# Reading a nanobody interface, substitution by substitution

The target, a SWIM-type domain-containing protein from Methylobacterium: MSEIVFTVRSESDGAQYRLEASRTDRGIRFTCSCAAGLKGAHCQHRLALLLKDTRACVEVIDADVAALHQMAKGSHLMQAVEMMVQAQATVDEAQADLRRAKRVLATMLGG

The starting nanobody (VHH): EVQLVESGGGVVQPGGSLRLSCVASRITVDGLHMAWYRQTPGNQRDWLATIFASDSTSYADSVKGRFTVSRDNAKNTVYLQMNSLRPEDTALYYCRDWSTNYWGQGTLVTVSS

Computed backbone of the complex, before any changes:
């Protein structure tokens, strides 16, 4: 039973939010006090820390970051993060394909 | 500051192989989602492969079965093994830390006879 706490600052308005992580029977609970986190929605603050991006953290304690990642290792939460990372890569690939197709079309129309 | 440095590019004949390296400094690759992209002149960067924090991997259809991404935590390095190279694989190859948008400067691969 250990709880890890982070404080992050929003780039847009300087507001500070509290993030708390703890182990549960189902894996990991990771909450954020921002508006989206309070509604139970996805928020970038938690995602950033699960991806080891600490740039928004008010104070970085390496042991806390390591403990977060150890806590999340193999969890369903981390699997969901990986699904999201893959989905974005697939979107990037599709967007590149679409741009190429538009260039080919433009060539045929012009000429 | 965080730096990613690609190396291992060069000139190779069709059907040949190259292994690209991406060495990270001031950030540990262990636990990162790292990806490889490539760029041809006049085009945007195309995604090729991802190695996730879990060490699972995913590949674009154009490179499945020919390219393999891997990680060596002791050397703080991510690799892209490229086999059965084709002229259309000629490009500038980049590694990327997916979440933080750190990119390397690229390494040039030229596949020509």
């Amino acid at each position: 039973m250990s709880e890890i706490v982070f404080t992050v600052r929003s780039e847009s308005d300087g507001a500070q939010y509290r993030l708390e992580a703890s182990r549960t029977d189902r894996g990991i609970r990771f909450t954020c006090s921002c508006a989206a986190g309070l509604k139970g929605a996805h928020c970038q603050h938690r995602l950033a820390l699960l991806l080891k991006d600490t740039r928004a953290c008010v104070e970085v304690i390496d042991a806390d970051v390591a403990a977060l990642h150890q806590m999340a290792k193999g969890s369903h939460l981390m699997q969901a993060v990986e699904m999201m990372v893959q989905a974005q890569a697939t979107v990037d690939e599709a967007q590149a394909d679409l741009r190429r197709a538009k260039r080919v079309l433009a060539t045929m129309l012009g000429g | 500051e965080v730096q990613l440095v690609e190396s291992g590019g060069g000139v190779v004949q069709p059907g040949g192989s190259l292994r690209l390296s991406c060495v990270a400094s001031r950030i540990t690759v262990d636990g990162l989602h790292m990806a490889w992209y490539r760029q041809t002149p006049g085009n945007q960067r195309d995604w090729l492969a991802t190695i996730f924090a879990s060490d699972s991997t995913s590949y674009a259809d154009s490179v499945k079965g020919r390219f393999t991404v891997s990680r060596d935590n002791a050397k703080n390095t991510v690799y892209l093994q490229m086999n059965s190279l084709r002229p259309e694989d000629t490009a500038l190859y980049y590694c990327r830390d997916w979440s933080t948008n750190y990119w390397g400067q690229g390494t040039l691969v030229t596949v020509s006879s």

The site spans a helical face of the target, including Glu82, Val85 and Gln86, and the nearby stretch from Leu51 to Arg55. All three of the nanobody's binding loops (CDRs) reach it, along with part of the framework. Residues are numbered sequentially, without an antibody numbering scheme.

Nothing here is measured in a lab: every structure and outcome is a computer prediction. Each variant is built on and compared with the best design so far, called the parent. Substitutions are always in the binder.

## 1. What is the predicted binding outcome of Ser99 to Thr?

A reduction, so the parent stays. Ser99 in CDR3 rests against the target's Leu51 and hydrogen bonds to its backbone. With Thr, the binder has no reliable modelled placement. Thr keeps the hydroxyl but adds a methyl branch, which may crowd this spot.

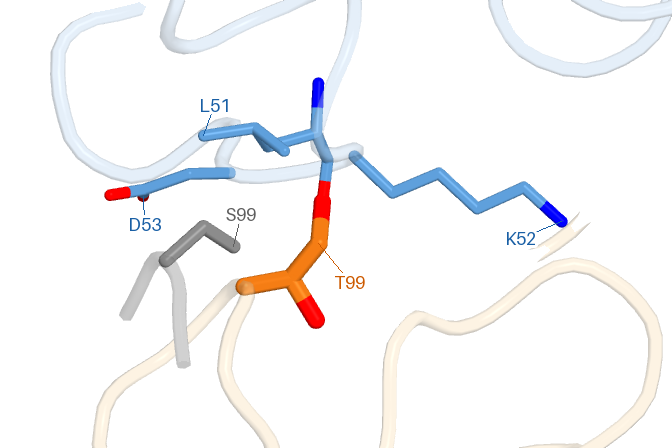
Ser99 to Thr near Leu51, Lys52 and Asp53, with the old side chain gray, the new one orange and target residues blue. Here and below, any dashes link polar atoms that lie close in one sampled model; some don't hold up in repeat predictions, and the text doesn't count them.

## 2. Would Thr28 to Ser with Phe52 to Thr make predicted binding worse or better?

Better, and both substitutions carry forward. In CDR1, Thr28 has no consistent contact, whereas Ser28 makes a backbone hydrogen bond to the target's Lys52. In CDR2, Thr52 gives up Phe's packing on target Val85 but hydrogen bonds to Glu82. Binder Ser99 loses its hydrogen bond to Leu51. Either substitution could account for the gain.

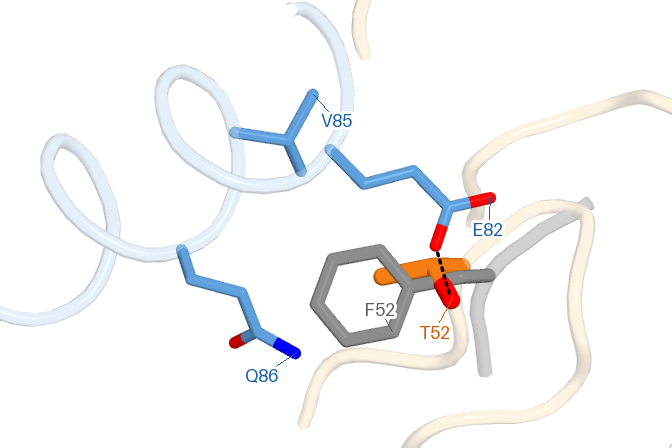
Phe52 to Thr beside target Glu82, Val85 and Gln86.

## 3. Do Leu32 to Phe, Ala53 to Pro and Thr57 to Ile give a better or worse binder in the model?

A much worse one, with no convincing docked arrangement. In the parent, CDR1's Leu32 lies against target Lys52, while CDR2's Ala53 and Thr57 only graze Glu82 and Gln86, respectively. Added bulk or proline's constrained backbone might distort the loops.

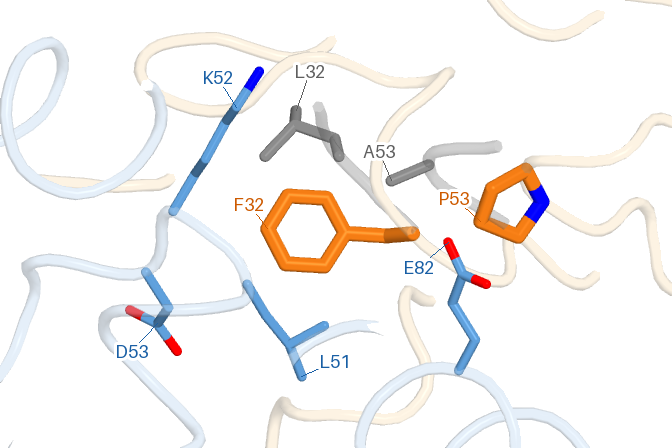
Leu32 to Phe and Ala53 to Pro, with target Leu51, Lys52, Asp53 and Glu82.

## 4. Is the His33 to Phe variant predicted to bind more strongly or more weakly than the parent?

More strongly, and it becomes the parent. His33 in CDR1 touches the target's Leu51, Glu82 and Val85. Phe keeps these and also reaches Met78 and Val81. Its nonpolar ring probably suits this largely greasy patch better than polar His does, outweighing the loss of binder Tyr37's hydrogen bond to target Asp92.

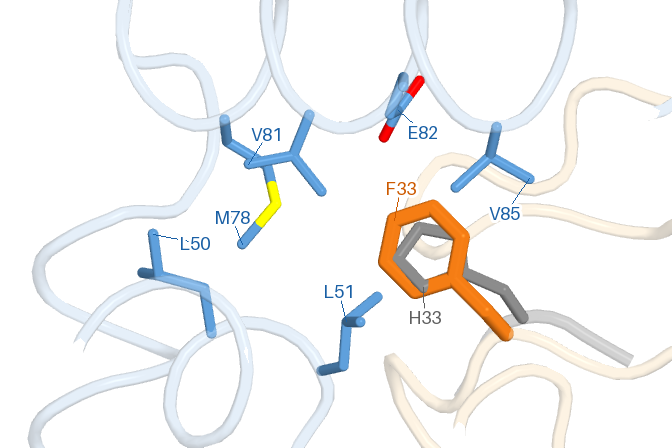
His33 to Phe among target Leu50, Leu51, Met78, Val81, Glu82 and Val85.

## 5. What do Phe33 to Arg and Ser58 to Gly do to predicted binding?

They reduce it sharply, leaving the binder's position uncertain. CDR2's Ser58 only brushes target Ala89 in the parent, so Arg33 is the likelier cause: it brings a charge to the hydrophobic patch that Phe covers.

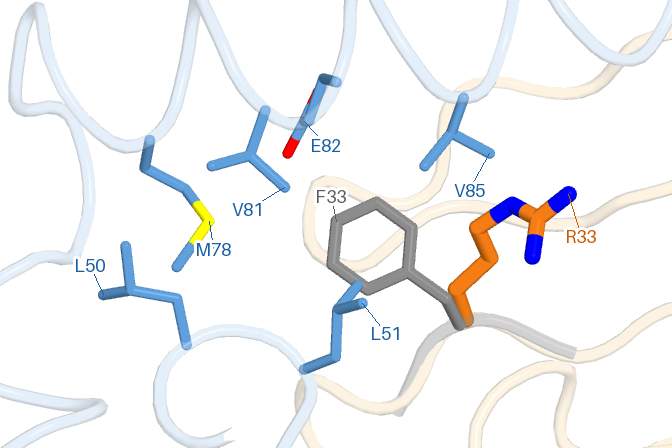
Phe33 to Arg, laid onto the parent's pose, with target Leu51, Met78, Val81, Glu82 and Val85.

## 6. Hypothetically, would Ile27 to Glu make this binder worse or better?

Much worse, the model predicts. Ile27 in CDR1 packs against target Lys52, but Glu finds no lasting contact. Opposite charges might seem a natural match, yet lysine also has a long hydrocarbon stem, and that may be what this position needs to meet.

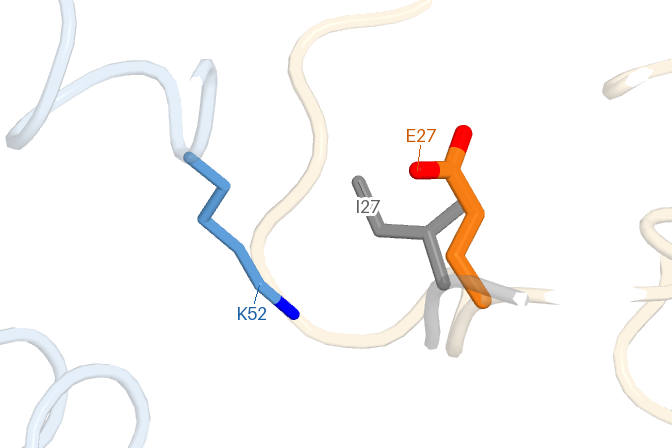
Ile27 to Glu near target Lys52.

## 7. Are Leu32 to Ser, Phe33 to His and Thr52 to Phe expected to yield a better or worse binder?

A far worse one. Ser32 hardly reaches target Lys52, and His33 loses Leu51, Met78 and Val81. Phe52 regains Val85 and Gln86 but cannot keep Thr's hydrogen bond to Glu82. Reduced CDR1 packing plausibly dominates, consistent with variant 4.

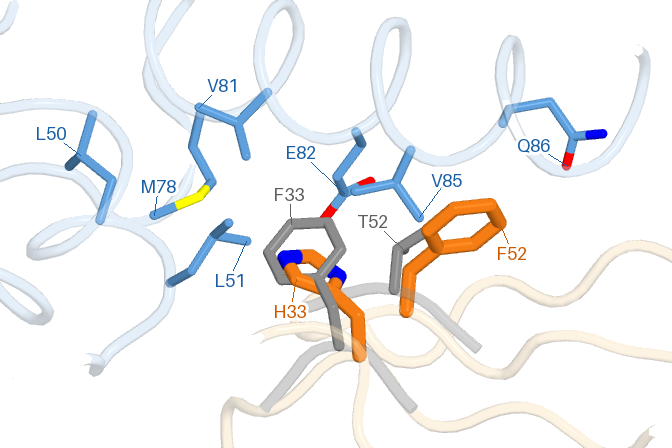
Phe33 to His and Thr52 to Phe, with target Leu51, Met78, Val81, Glu82, Val85 and Gln86.

## 8. Is modelled binding stronger or weaker with Asp30 to Glu and Ser54 to Gly?

Far weaker, and no dependable complex emerges. In the parent, CDR1's Asp30 makes a backbone hydrogen bond to target Lys52, and CDR2's Ser54 bonds to Glu82 through both backbone and side chain. Gly removes that hydroxyl, though the longer Glu30 could also be responsible.

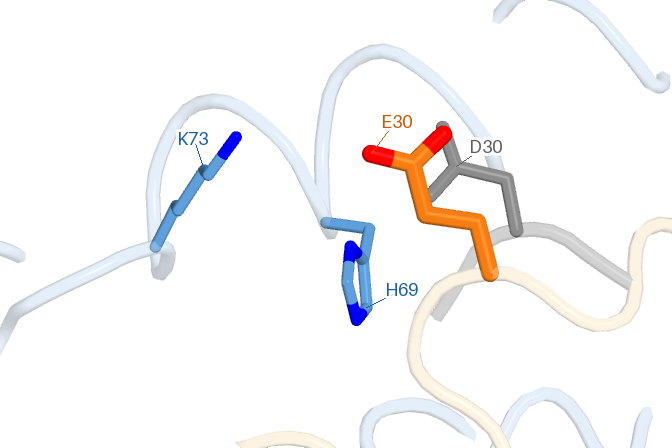
Asp30 to Glu near target His69 and Lys73.

## 9. What outcome is predicted for Thr52 to Phe, Ser56 to Gly and Ser99 to Gly?

A large improvement, and all three carry forward. Phe52 trades Thr's hydrogen bond for packing across the target's Glu82, Val85 and Gln86. Gly56 in CDR2 gives up only glancing contacts, and Gly99 sheds Ser's contacts with Leu51 and Arg55 almost entirely.

Their neighbours gain: binder Ser58 hydrogen bonds to Gln86, while Thr100 meets Asp53 and makes a backbone hydrogen bond to Arg55. The glycines may let the loops settle, but no substitution can be credited alone.

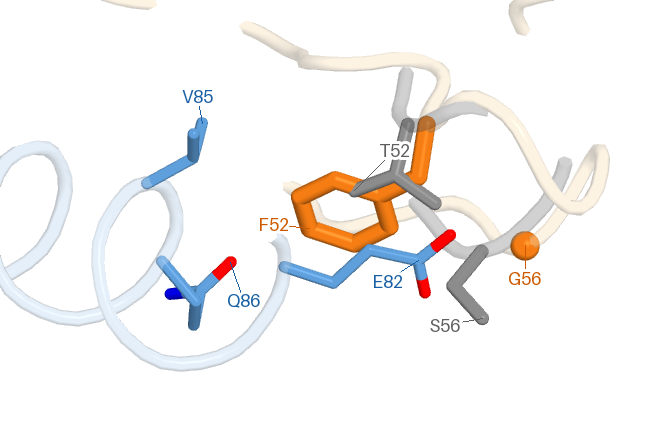
Thr52 to Phe and Ser56 to Gly beside target Glu82, Val85 and Gln86.

## 10. Would Phe33 to Met with Ser54 to Arg worsen or improve predicted binding?

Worsen it greatly, with no trustworthy placement, so variant 9 remains the parent. Met is hydrophobic but lacks the flat ring that covers the target's greasy patch. Arg could in principle pair with target Glu82, but may be too long to replace Ser54's close hydrogen bonding.

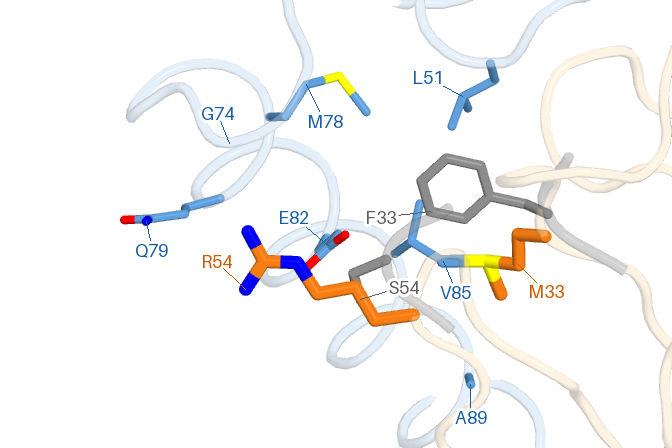
Phe33 to Met and Ser54 to Arg, with target Leu51, Met78, Glu82 and Val85.

## 11. Do Ile27 to Met and Phe52 to Trp make a better or worse predicted binder?

A much worse one. Met27 still lies against target Lys52, but binder Ser28 loses its backbone hydrogen bond there. Trp52 keeps Glu82 and Gln86 while losing Val85, so the larger ring may fit the helix less well than Phe.

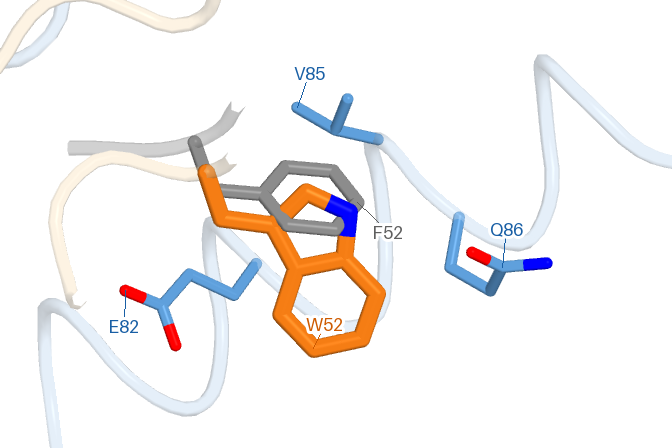
Phe52 to Trp beside target Glu82, Val85 and Gln86.

## 12. With Phe33 to Val and Gly99 to His, is the variant expected to be stronger or weaker?

Far weaker. Val33 retains only target Leu51 from Phe's broad footprint. His99 reaches much further than Gly, contacting the target's Leu47, Ala48, Leu51 and Asp53, with a hydrogen bond to the last. These additions apparently cannot repay the lost packing, and may themselves be unfavorable.

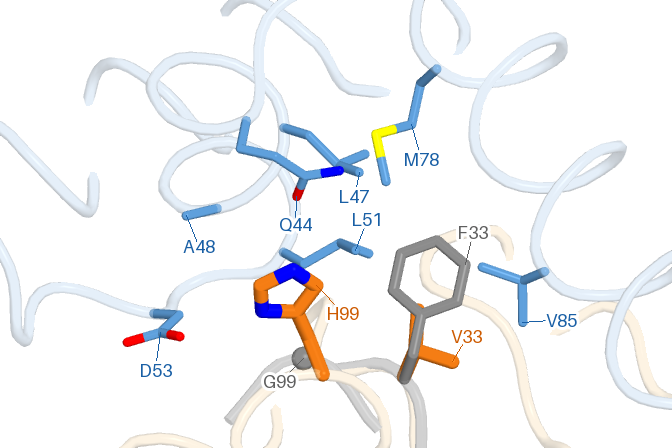
Phe33 to Val and Gly99 to His, with target Leu47, Ala48, Leu51, Asp53, Met78 and Val85.

## 13. How does computed binding respond to Leu32 to Tyr and Ala53 to Met?

It falls steeply. Tyr32 still meets target Lys52 and Met53 still meets Met78, as the smaller residues do. However, binder Ile27 and Ser28 both lose their hold on Lys52, suggesting that the extra bulk displaces CDR1.

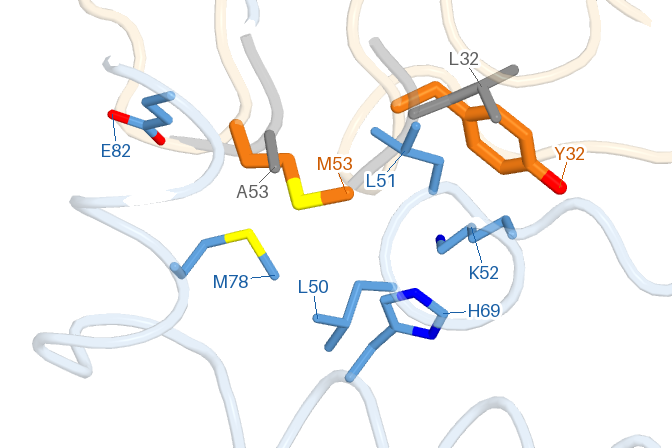
Leu32 to Tyr and Ala53 to Met, with target Leu51, Lys52, His69, Met78 and Glu82.

## 14. Would Leu32 to Ser, Gly99 to Ser and Thr100 to Ser be worse or better in the model?

Much worse. Ser99 restores the hydrogen bond to target Leu51's backbone, but Ser32 scarcely touches Lys52, and binder Ile27 loses that contact too. In CDR3, Ser100 gives up Thr's packing on Asp53 and its backbone bond to Arg55. Both loops seem to loosen their grip.

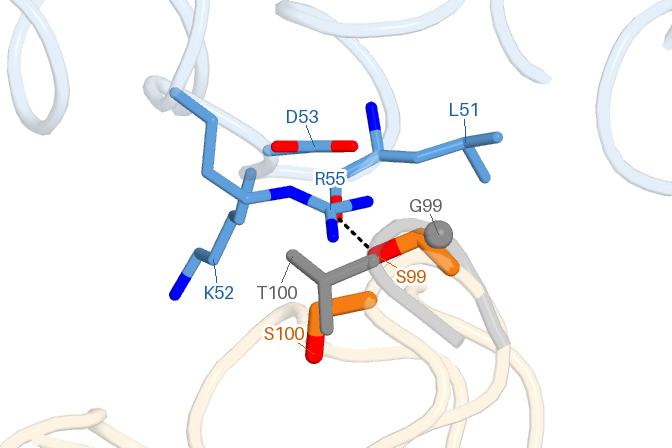
Gly99 to Ser and Thr100 to Ser, with target Leu51, Lys52, Asp53 and Arg55.

## 15. Does Gly99 to Arg turn the parent into a better or worse predicted binder?

A worse one. Where Gly makes little contact, Arg packs against the target's Ala48, Leu51 and Asp53, forms a salt bridge with Asp53 and hydrogen bonds to target Gln44. It also brings positive charge near target Arg55, and binder Thr100 loses its backbone bond to that residue. Repulsion and crowding may outweigh the new contacts.

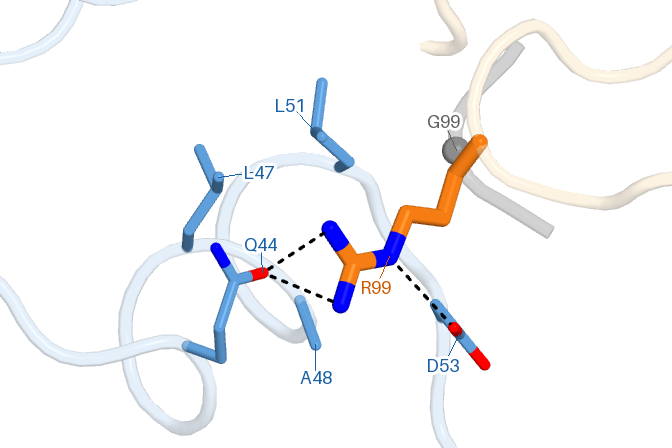
Gly99 to Arg among target Gln44, Leu47, Ala48, Leu51 and Asp53.

## 16. Is a variant with Asp30 to Ser, Gly31 to His and Phe52 to Lys predicted to be stronger or weaker?

Far weaker, without a credible bound arrangement. In the parent, Asp30 bonds to target Lys52, and CDR1's Gly31 skims Lys52 and His69. His might crowd that space, while the binder's new Lys puts a charge where Phe covers target Val85. Their effects cannot be separated.

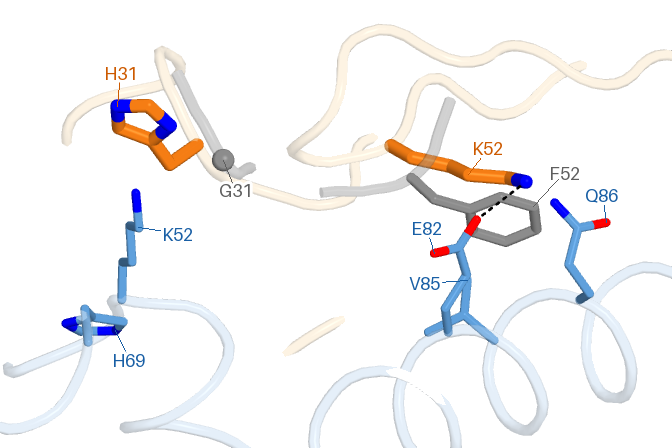
Gly31 to His and Phe52 to Lys, with target Lys52, His69, Glu82, Val85 and Gln86.

## 17. What is the expected binding outcome of Phe33 to Pro?

A large reduction. Pro keeps the target's Leu51 and Val85 but loses Met78, Val81 and Glu82. Binder Trp98 also slips off Leu51 and Met84, and Ser54 loses its backbone bond to Glu82. This lone substitution suggests that Phe33 supports the surrounding interface, although proline's backbone constraint may contribute.

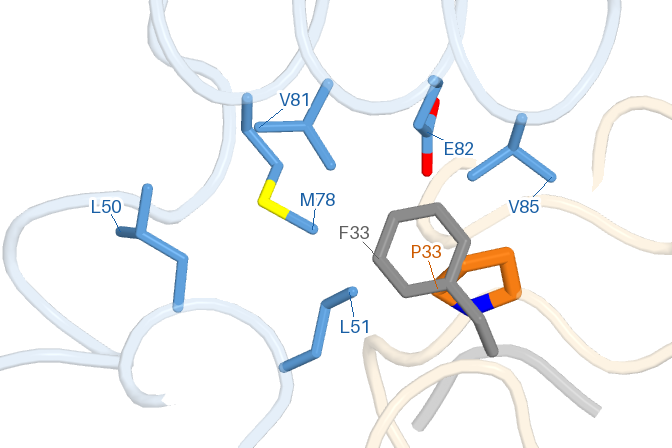
Phe33 to Pro among target Leu50, Leu51, Met78, Val81, Glu82 and Val85.

## 18. Would Phe52 to Trp, Ser58 to Gly and Tyr102 to His make modelled binding worse or better?

Much worse. Trp52 again misses target Val85, and Gly58 cannot make Ser's hydrogen bond to Gln86. CDR3's His102, like Tyr, only grazes Arg55. Binder Ile27 also loses Lys52, and framework Asp46 loses its salt bridge to target Arg99. The CDR2 changes are plausible causes, though neither is isolated.

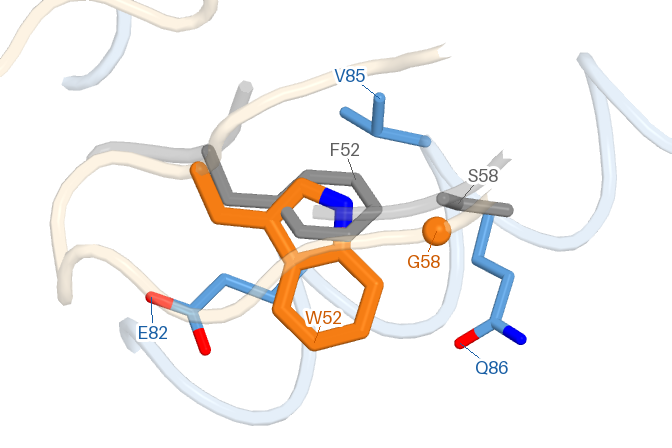
Phe52 to Trp and Ser58 to Gly beside target Glu82, Val85 and Gln86.

## What this target wants

The best design overall is variant 9: EVQLVESGGGVVQPGGSLRLSCVASRISVDGLFMAWYRQTPGNQRDWLATIFASDGTSYADSVKGRFTVSRDNAKNTVYLQMNSLRPEDTALYYCRDWGTNYWGQGTLVTVSS

It differs from the start by Thr28 to Ser, His33 to Phe, Ser56 to Gly and Ser99 to Gly, with Phe restored at position 52. It is predicted to bind far better, with a confidently modelled interface.

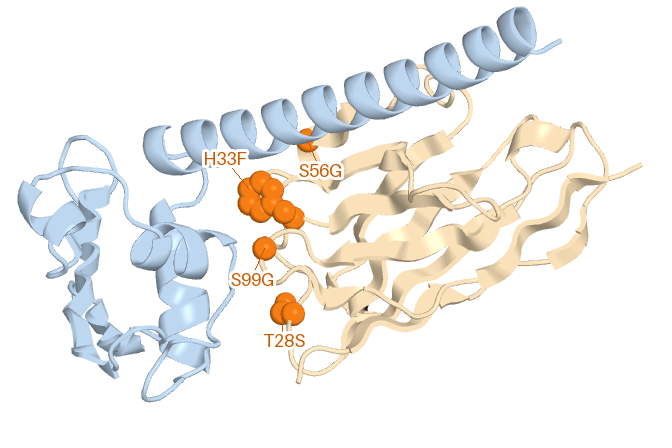
The final complex, with the target pale blue, the binder pale orange and side chains that differ from the start as orange spheres.

The predictions most clearly favor Phe at binder position 33, covering the target's Leu51, Met78, Val81 and Val85. Binder Trp98 and Phe52 join it around Val85, though the evidence for Phe52 over Thr is mixed.

Around that core, they favor hydrophobic Ile27 and Leu32 against target Lys52, backed by backbone hydrogen bonds from Ser28 and Asp30. Small hydroxyl side chains suit positions 54 and 58, facing target Glu82 and Gln86. Gly at 99 appears to leave room for Thr100 to meet target Asp53 and Arg55. The framework contributes Trp47 against target Ala89 and Glu93, plus polar contacts with target Arg99 and Arg103, none tested by substitution.

The predictions argue against Glu at 27, Pro or His at 33, and Thr or Arg at 99. Less directly, since other substitutions accompany them, they discourage Val, Met or Arg at 33, Trp or Lys at 52, and resizing Leu32. They favor preserving the hydrophobic core and its neighbouring hydrogen bonds over adding contacts with larger side chains.